How does an antibody hold on to a surface made mostly of loops, rich in acidic side chains and dotted with exposed aromatic rings? Burying a carboxylate costs water, so it needs a polar partner, while the rings invite nonpolar cover. That is the problem posed by this site on a ricin B lectin domain-containing protein from Entamoeba. Every structure and outcome here is computed, and none comes from a binding measurement.

The target sequence is: MNGKQLKYQFCPKNFSNFALDICGGGEYRRAPLVIFDNNGNTSQLFYYQDGYLINKKSHLALSASSEDDPERIEVIQSPQRNQAEQLWKIYESNKKGCVIWSVKYPTLCMTVEEGNYSDDTSIILQQYDKSGNQRFVINCK

We start from this antibody Fv, numbered sequentially along each chain: VH: QVQLQQPGAELVKPGASVKVSCKASGYTFTRSIMYWVKQRPGQGLEWIGRIHPLAEFTNYNQKFKGKATLTVDKSSSTAYMQLSSLTSEDSAVYYCAIKPLGGAPGLAYWGQGTSVTVSS VL: DIVMTQSQKFMSTSVGDRVSVTCKASQNVNNGVAWYQQKPGQSPKALIYSATRRYSGVPDRFTGSGSGTDFTLTISNVQSEDLAEYFCQQTFNYAGTFGAGTKLELK

Backbone model:
């Protein structure tokens, strides 16, 4: 008997024509998390399990990374490991959307870089400052 | 320093194909999306297609589907655009340009352009 | 496709002037507009992204404004080297369409 596993789509608050996606088609290790045209593809769907956000298409876990720039912590996907960089806490506020917090960096949250609401804009981690580019709406699928 | 090196000119016959190169340096080749843009003399700019070098995933402007084919050679940091079944309407300057992953959403760096001339 | 309209093909100016180049999108594109400068015989050079932000090395006299459908590139204190063609581009989606261009000419 196969149970249904909930799949989540994350849209930037007030910009639901975009959704969180994996750059470059969603299958490759270290590919960046971005926003992209909301098209419902499996690369825009995530399982949230035991604190991991796992891409439906790639089966890779969202991971905080400072490898390319220690001053700019981006979100990428990589094989699931028992690592704090891959753990996320999602706190929802009814009309305000949700904030996606890093466990590794507990004062940092997922942020649409510079508020650029366009295809392929990166998601980075920044200090929570209540800005709208740190808010997402969750759609169950 | 980011550089995109293209050949200056290509002279080709109608009905033939041409493959225009764009050799990248000064950045990590797989951390940018490569766009190709057409400009006819005295005309504006028209995007042709784009390729994500890491995944080799492509998107094309509908007008150029079947006309243009985009590929990359990651080992040489070189992108290619092949234009097939050439006609006089394909005579133009062709640019490669990049949108860096993580940063400004526009086309931050451009090659110098390749002038393709289709003549009988 | 999203159509980007630059209604002025040519604009005349003098050194020291303030000029504004306009661009209108056929639909809401948020702040997703870039501006480029192209001098004769050269490739385009990126000036502005996200409607208002300058690329590194772009002089302060270039400013972008607007959101939604109406966008403006303003050049204050025009210099002789600013005489070029200016293109807008929507960067809202990956199929980034360009305006037809506005040529800035010396009076």

In the starting model, the heavy chain meets the target's Asp68, Glu74, Asp120 and the loop around Gly24. The light chain covers the target's Phe15, Phe18 and Phe36 and follows the loop from Glu114 to Asp119. This design is the current lead until a mutant outscores it.

We begin with leucine in place of light-chain Phe92, in CDR-L3. Predicted affinity is about the same, so the lead stays. Phenylalanine rests against the target's Asn17 and Phe18. Leucine gives up Asn17 but keeps Phe18 and the backbone hydrogen bond with Asp119, suggesting that the ring is dispensable.

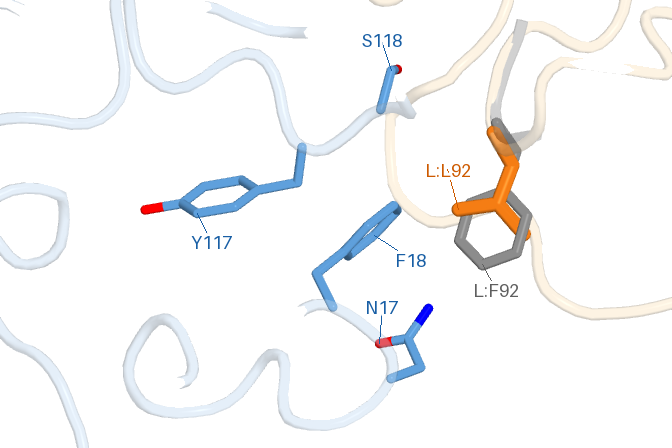
Leucine in place of light-chain Phe92 near target Asn17 and Phe18, with the old side chain gray, the new one orange and the target's residues blue. These views use one predicted model apiece and draw its polar contacts as dashes; the discussion ignores those that don't recur across predictions.

Isoleucine in place of the same Phe92 also scores level with the current lead and is not kept. It holds the same contacts as leucine, so the position seems to accept nonpolar side chains of different shapes.

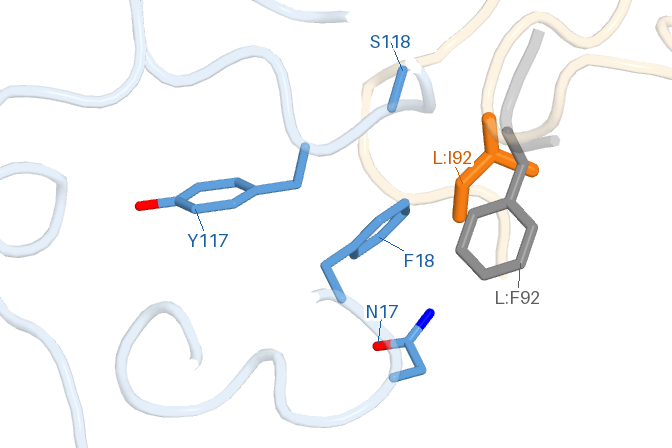
Isoleucine in place of light-chain Phe92, with target Asn17 and Phe18.

With lysine in place of heavy-chain Gly103, in CDR-H3, the predicted effect is negative. Glycine only grazes the target's Arg72, Glu113 and Asn116. Lysine finds no salt bridge with Glu113 and merely brushes Arg72, so it may add bulk and like charge for no return.

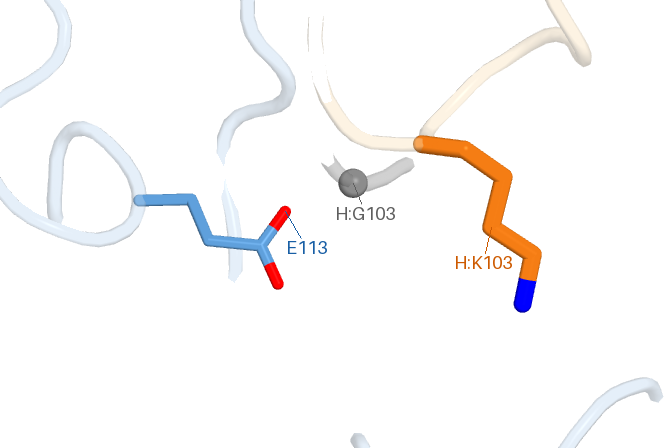
Lysine in place of heavy-chain Gly103, with target Glu113.

Lysine in place of heavy-chain Arg50, in CDR-H2, comes out far behind in the prediction. Arginine forms a salt bridge with the target's Asp120, whereas the mutant cannot be placed reliably on the target. The charge is unchanged, so the reach or broad hydrogen-bonding edge of arginine probably matters.

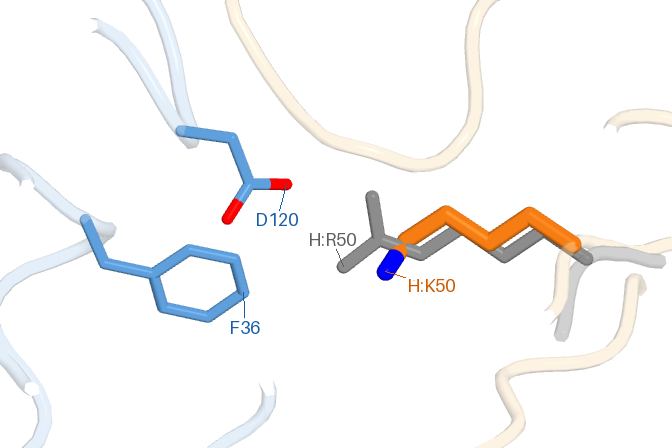
Lysine in place of heavy-chain Arg50, with target Phe36 and Asp120.

Next we combine proline in place of heavy-chain Ala104, in CDR-H3, with lysine in place of light-chain Arg53, in CDR-L2. Predicted affinity is higher, and this mutant becomes the current lead. Lysine keeps arginine's salt bridge and backbone hydrogen bond to the target's Glu114, though it loses the packing there. Position 104 makes no lasting target contact before or after, but proline could stiffen the loop. Elsewhere, heavy-chain Phe57 settles against the target's Gly24. We cannot credit either substitution alone.

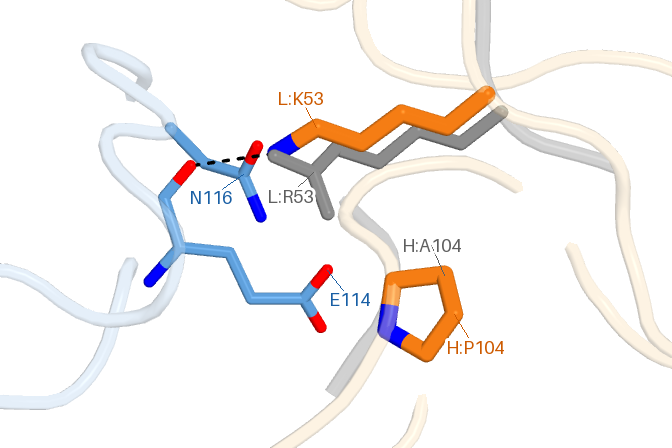
Lysine in place of light-chain Arg53 and proline in place of heavy-chain Ala104, with target Glu114 and Asn116.

For leucine in place of light-chain Asn30, in CDR-L1, the predicted effect is positive, and we carry it forward in the new lead. Both residues lie against the target's Phe15, but a hydrocarbon plausibly suits that ring better than an amide does. Other contacts appear too: heavy-chain Pro105 touches the target's Ser118, light-chain Thr91 adds a hydrogen bond to that serine, and light-chain Tyr49 meets the target's Asn116.

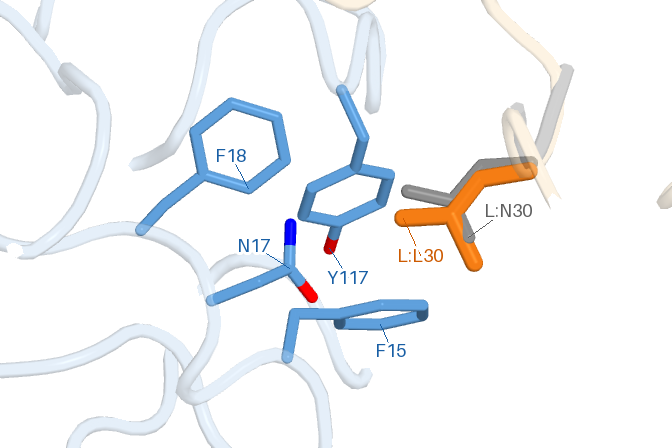
Leucine in place of light-chain Asn30, with target Phe15, Asn17, Phe18 and Tyr117.

Arginine in place of light-chain Tyr94, in CDR-L3, scores far below the current lead. Like tyrosine, it lies on the target's Phe36 and hydrogen-bonds through its backbone to Asp119, so the local contacts don't explain the drop. Farther off, light-chain Asn31 loses its bond to the target's Tyr117 backbone and light-chain Tyr49 its packing on Glu114, perhaps because the chain sits differently.

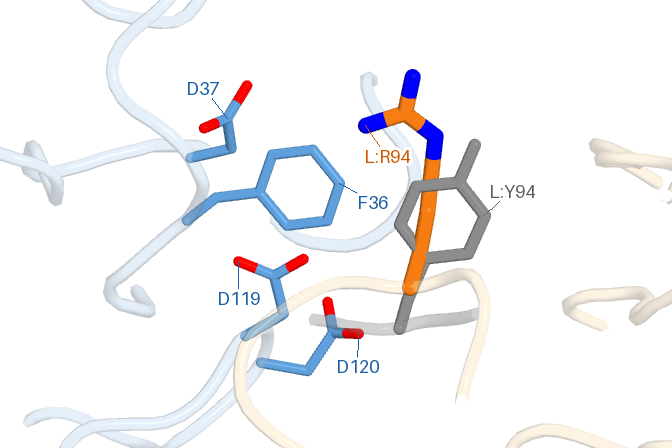
Arginine in place of light-chain Tyr94, with target Phe36, Asp119 and Asp120.

Now take arginine in place of heavy-chain Gly102, in CDR-H3, together with isoleucine in place of light-chain Asn31, in CDR-L1. Predicted affinity is much lower. In the lead, the glycine backbone hydrogen-bonds to the target's Ser122, and the asparagine to the backbone of Gly115 and Tyr117. The mutant has no dependable modelled complex. Arginine may crowd the loop, and isoleucine lacks the amide, so either could be responsible.

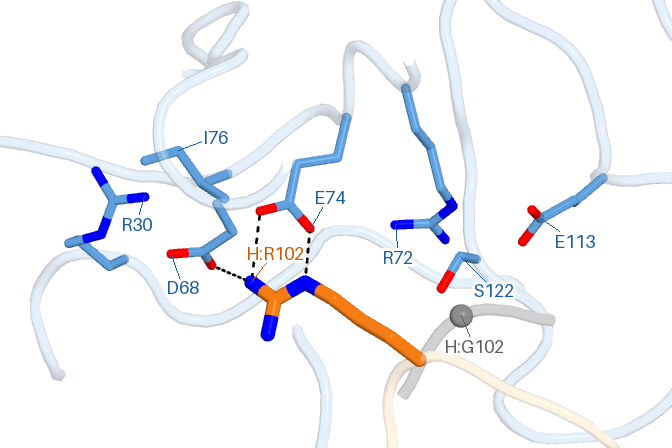
Arginine in place of heavy-chain Gly102, with target Arg72, Glu74, Glu113 and Ser122.

Leucine in place of heavy-chain Phe57, in CDR-H2, paired with aspartate in place of heavy-chain Gly103, has a strongly negative predicted effect. In the current lead, Phe57 covers the target's Gly24 and Gly25, and the Gly103 backbone hydrogen-bonds to Glu113. The mutant's position on the target is uncertain. Losing the flat ring could hurt, as could setting an acid beside Glu113.

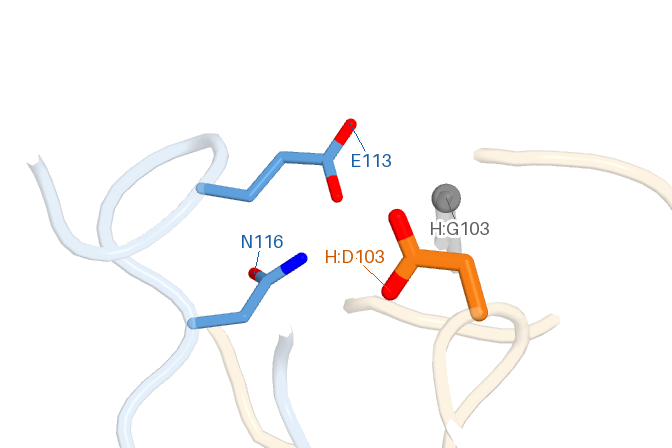
Aspartate in place of heavy-chain Gly103, with target Glu113 and Asn116.

With arginine in place of light-chain Ser50, in CDR-L2, the mutant falls well behind in the prediction. Serine hydrogen-bonds to the target's Asn116. Arginine instead packs against Asn116 and Glu114, making a salt bridge and a backbone hydrogen bond with the latter. Meanwhile, heavy-chain Lys99, Gly103 and Pro105 lose contacts with the target's Asp120, Glu113 and Ser118, respectively. The larger side chain appears to win its salt bridge at the expense of CDR-H3.

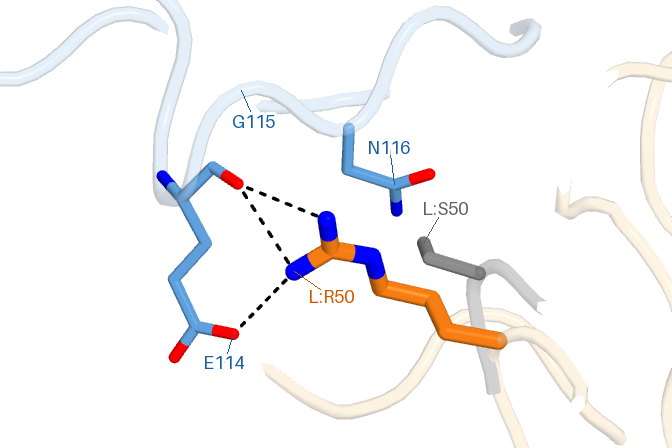
Arginine in place of light-chain Ser50, with target Glu114, Gly115 and Asn116.

Aspartate in place of light-chain Tyr94 gives far lower predicted affinity. Tyrosine covered the target's Phe36, and the mutant finds no convincing placement. A short acid offers little to that ring and may repel the target's Asp119 and Asp120. Since arginine also fared poorly, the position probably prefers an uncharged aromatic.

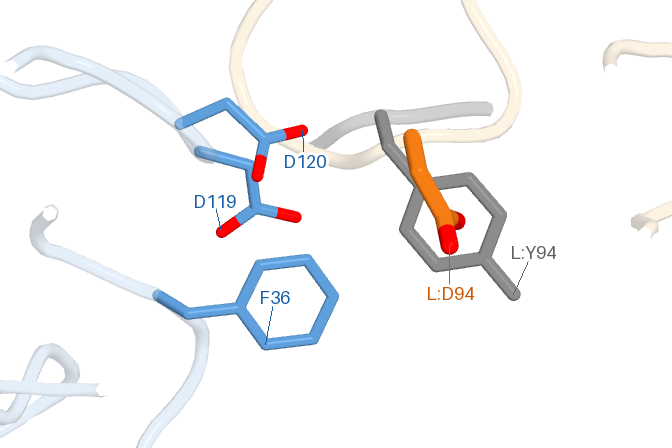
Aspartate in place of light-chain Tyr94, with target Phe36, Asp119 and Asp120.

Proline in place of heavy-chain Ile33, in CDR-H1, scores far below the current lead. Isoleucine presses against the target's Asp120, but with proline the complex is too uncertain to read. Proline is shorter and has no backbone NH, so it may disturb both the packing and the local fold.

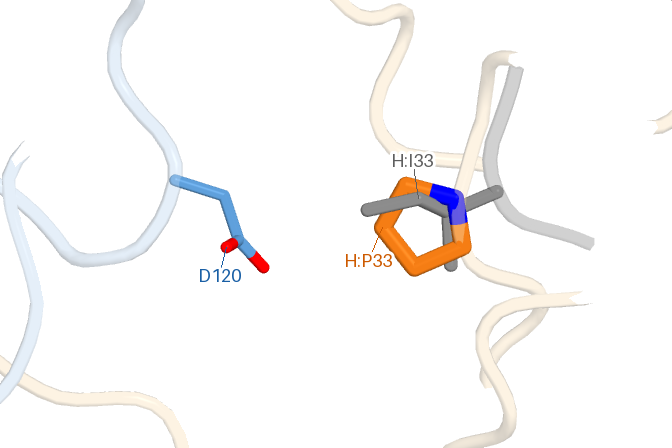
Proline in place of heavy-chain Ile33, with target Asp120.

Consider lysine in place of heavy-chain Arg31, in CDR-H1, along with asparagine in place of heavy-chain Gly103. The predicted effect is sharply negative, with no trustworthy placement. Arg31 forms salt bridges with the target's Asp68 and Glu74, despite Arg72 nearby, and lysine may span those acids less well. Yet every mutant with a side chain at 103 has fallen behind, so asparagine may be the cause.

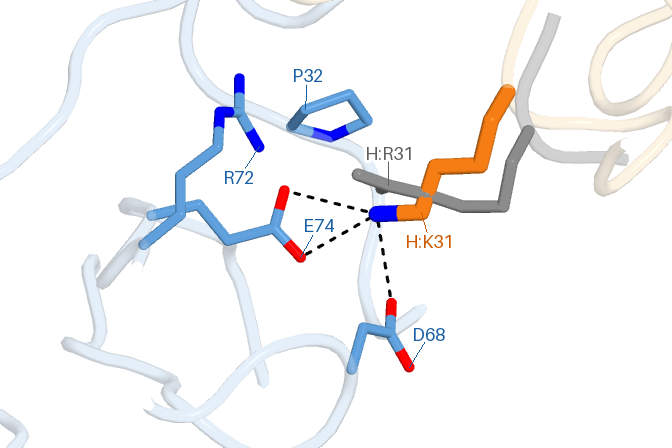
Lysine in place of heavy-chain Arg31, with target Asp68, Arg72 and Glu74.

Arginine in place of heavy-chain Pro105, in CDR-H3, plus asparagine in place of light-chain Leu30, comes out far behind in the prediction. Proline lay on the target's Asn116 and Ser118. Arginine keeps Asn116, reaches Asp120 and Thr121, and hydrogen-bonds to the backbone of Asp119 and Asp120. Asn30 trades packing on the target's Phe15 for a bond to the Tyr117 backbone, while light-chain Asn31 loses its backbone partners. Undoing the earlier gain from leucine likely explains some of the loss, and arginine's share is unknown.

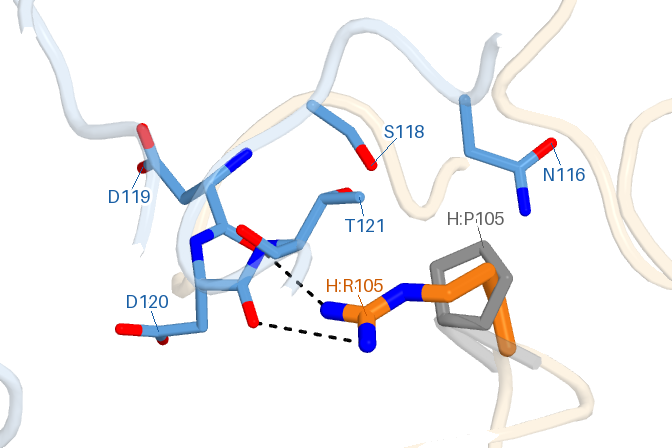
Arginine in place of heavy-chain Pro105, with target Asn116, Ser118, Asp119 and Asp120.

With tryptophan in place of heavy-chain Phe57, predicted affinity is lower. Tryptophan stays on the target's Gly24 and gains a hydrogen bond to its backbone, but leaves Gly25. Light-chain Tyr49 also loses its packing on the target's Glu114 and Asn116. The bigger ring may fit this glycine loop less evenly.

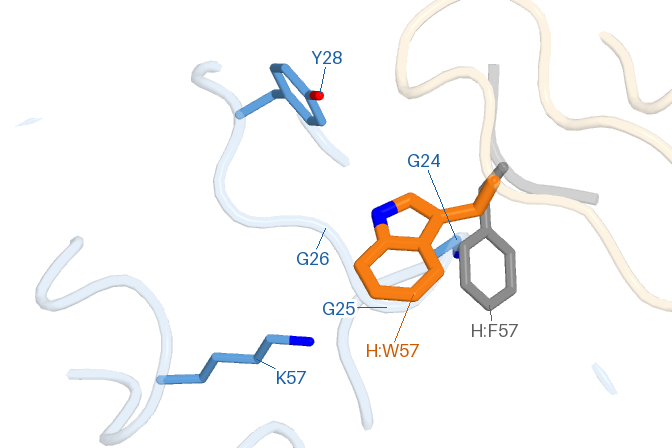
Tryptophan in place of heavy-chain Phe57, with target Gly24, Gly25 and Tyr28.

Serine in place of heavy-chain Arg31, combined with isoleucine in place of light-chain Asn31, scores far below the current lead and yields no reliable complex. Serine cannot form salt bridges with the target's Asp68 and Glu74, and isoleucine's side chain cannot hydrogen-bond to Gly115 and Tyr117. Both losses are plausible causes, and we cannot separate them.

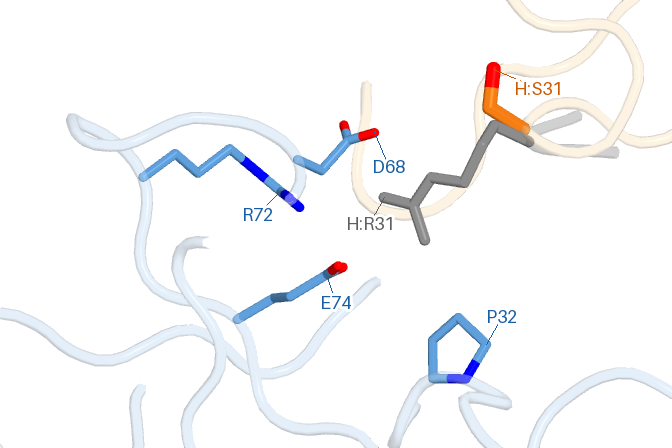
Serine in place of heavy-chain Arg31, laid onto the earlier design's pose, with target Asp68, Arg72 and Glu74.

The best design therefore carries proline in place of heavy-chain Ala104, lysine in place of light-chain Arg53 and leucine in place of light-chain Asn30. It scores far above the starting antibody, and its interface is predicted with confidence.

Its sequence is: VH: QVQLQQPGAELVKPGASVKVSCKASGYTFTRSIMYWVKQRPGQGLEWIGRIHPLAEFTNYNQKFKGKATLTVDKSSSTAYMQLSSLTSEDSAVYYCAIKPLGGPPGLAYWGQGTSVTVSS VL: DIVMTQSQKFMSTSVGDRVSVTCKASQNVLNGVAWYQQKPGQSPKALIYSATKRYSGVPDRFTGSGSGTDFTLTISNVQSEDLAEYFCQQTFNYAGTFGAGTKLELK

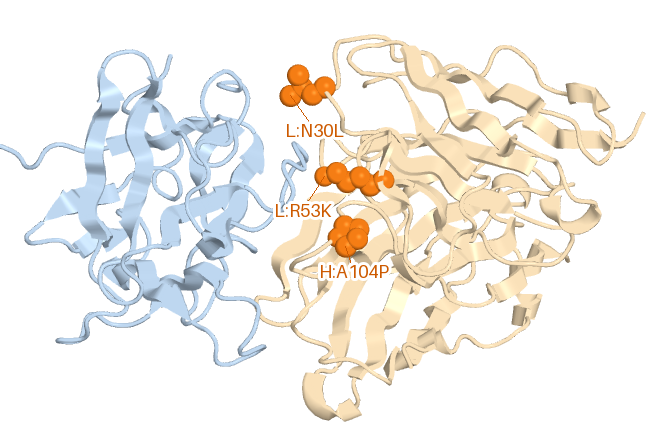
The whole final complex, with the target pale blue, the antibody pale orange and the side chains that differ from the start as orange spheres.

So what does this target want? At its acids, the predictions favor specific partners: heavy-chain Arg50 for Asp120, with heavy-chain Ile33 alongside, and light-chain Lys53 for Glu114. Heavy-chain Arg31 for Asp68 and Glu74 probably belongs here too, though it was never changed alone.

At the target's rings, they favor light-chain Leu30 on Phe15, light-chain Tyr94 on Phe36, and phenylalanine, leucine or isoleucine at light-chain 92 on Phe18. Heavy-chain Phe57 suits the target's glycine loop.

Along the target's stretch from Glu113 to Ser122, they favor small residues at light-chain Ser50 and heavy-chain Gly103. With less certainty, they also favor keeping light-chain Asn31 and heavy-chain Gly102, Pro104 and Pro105. They argue against proline at heavy-chain 33, either charge at light-chain 94, and adding long basic side chains simply because the surface is acidic.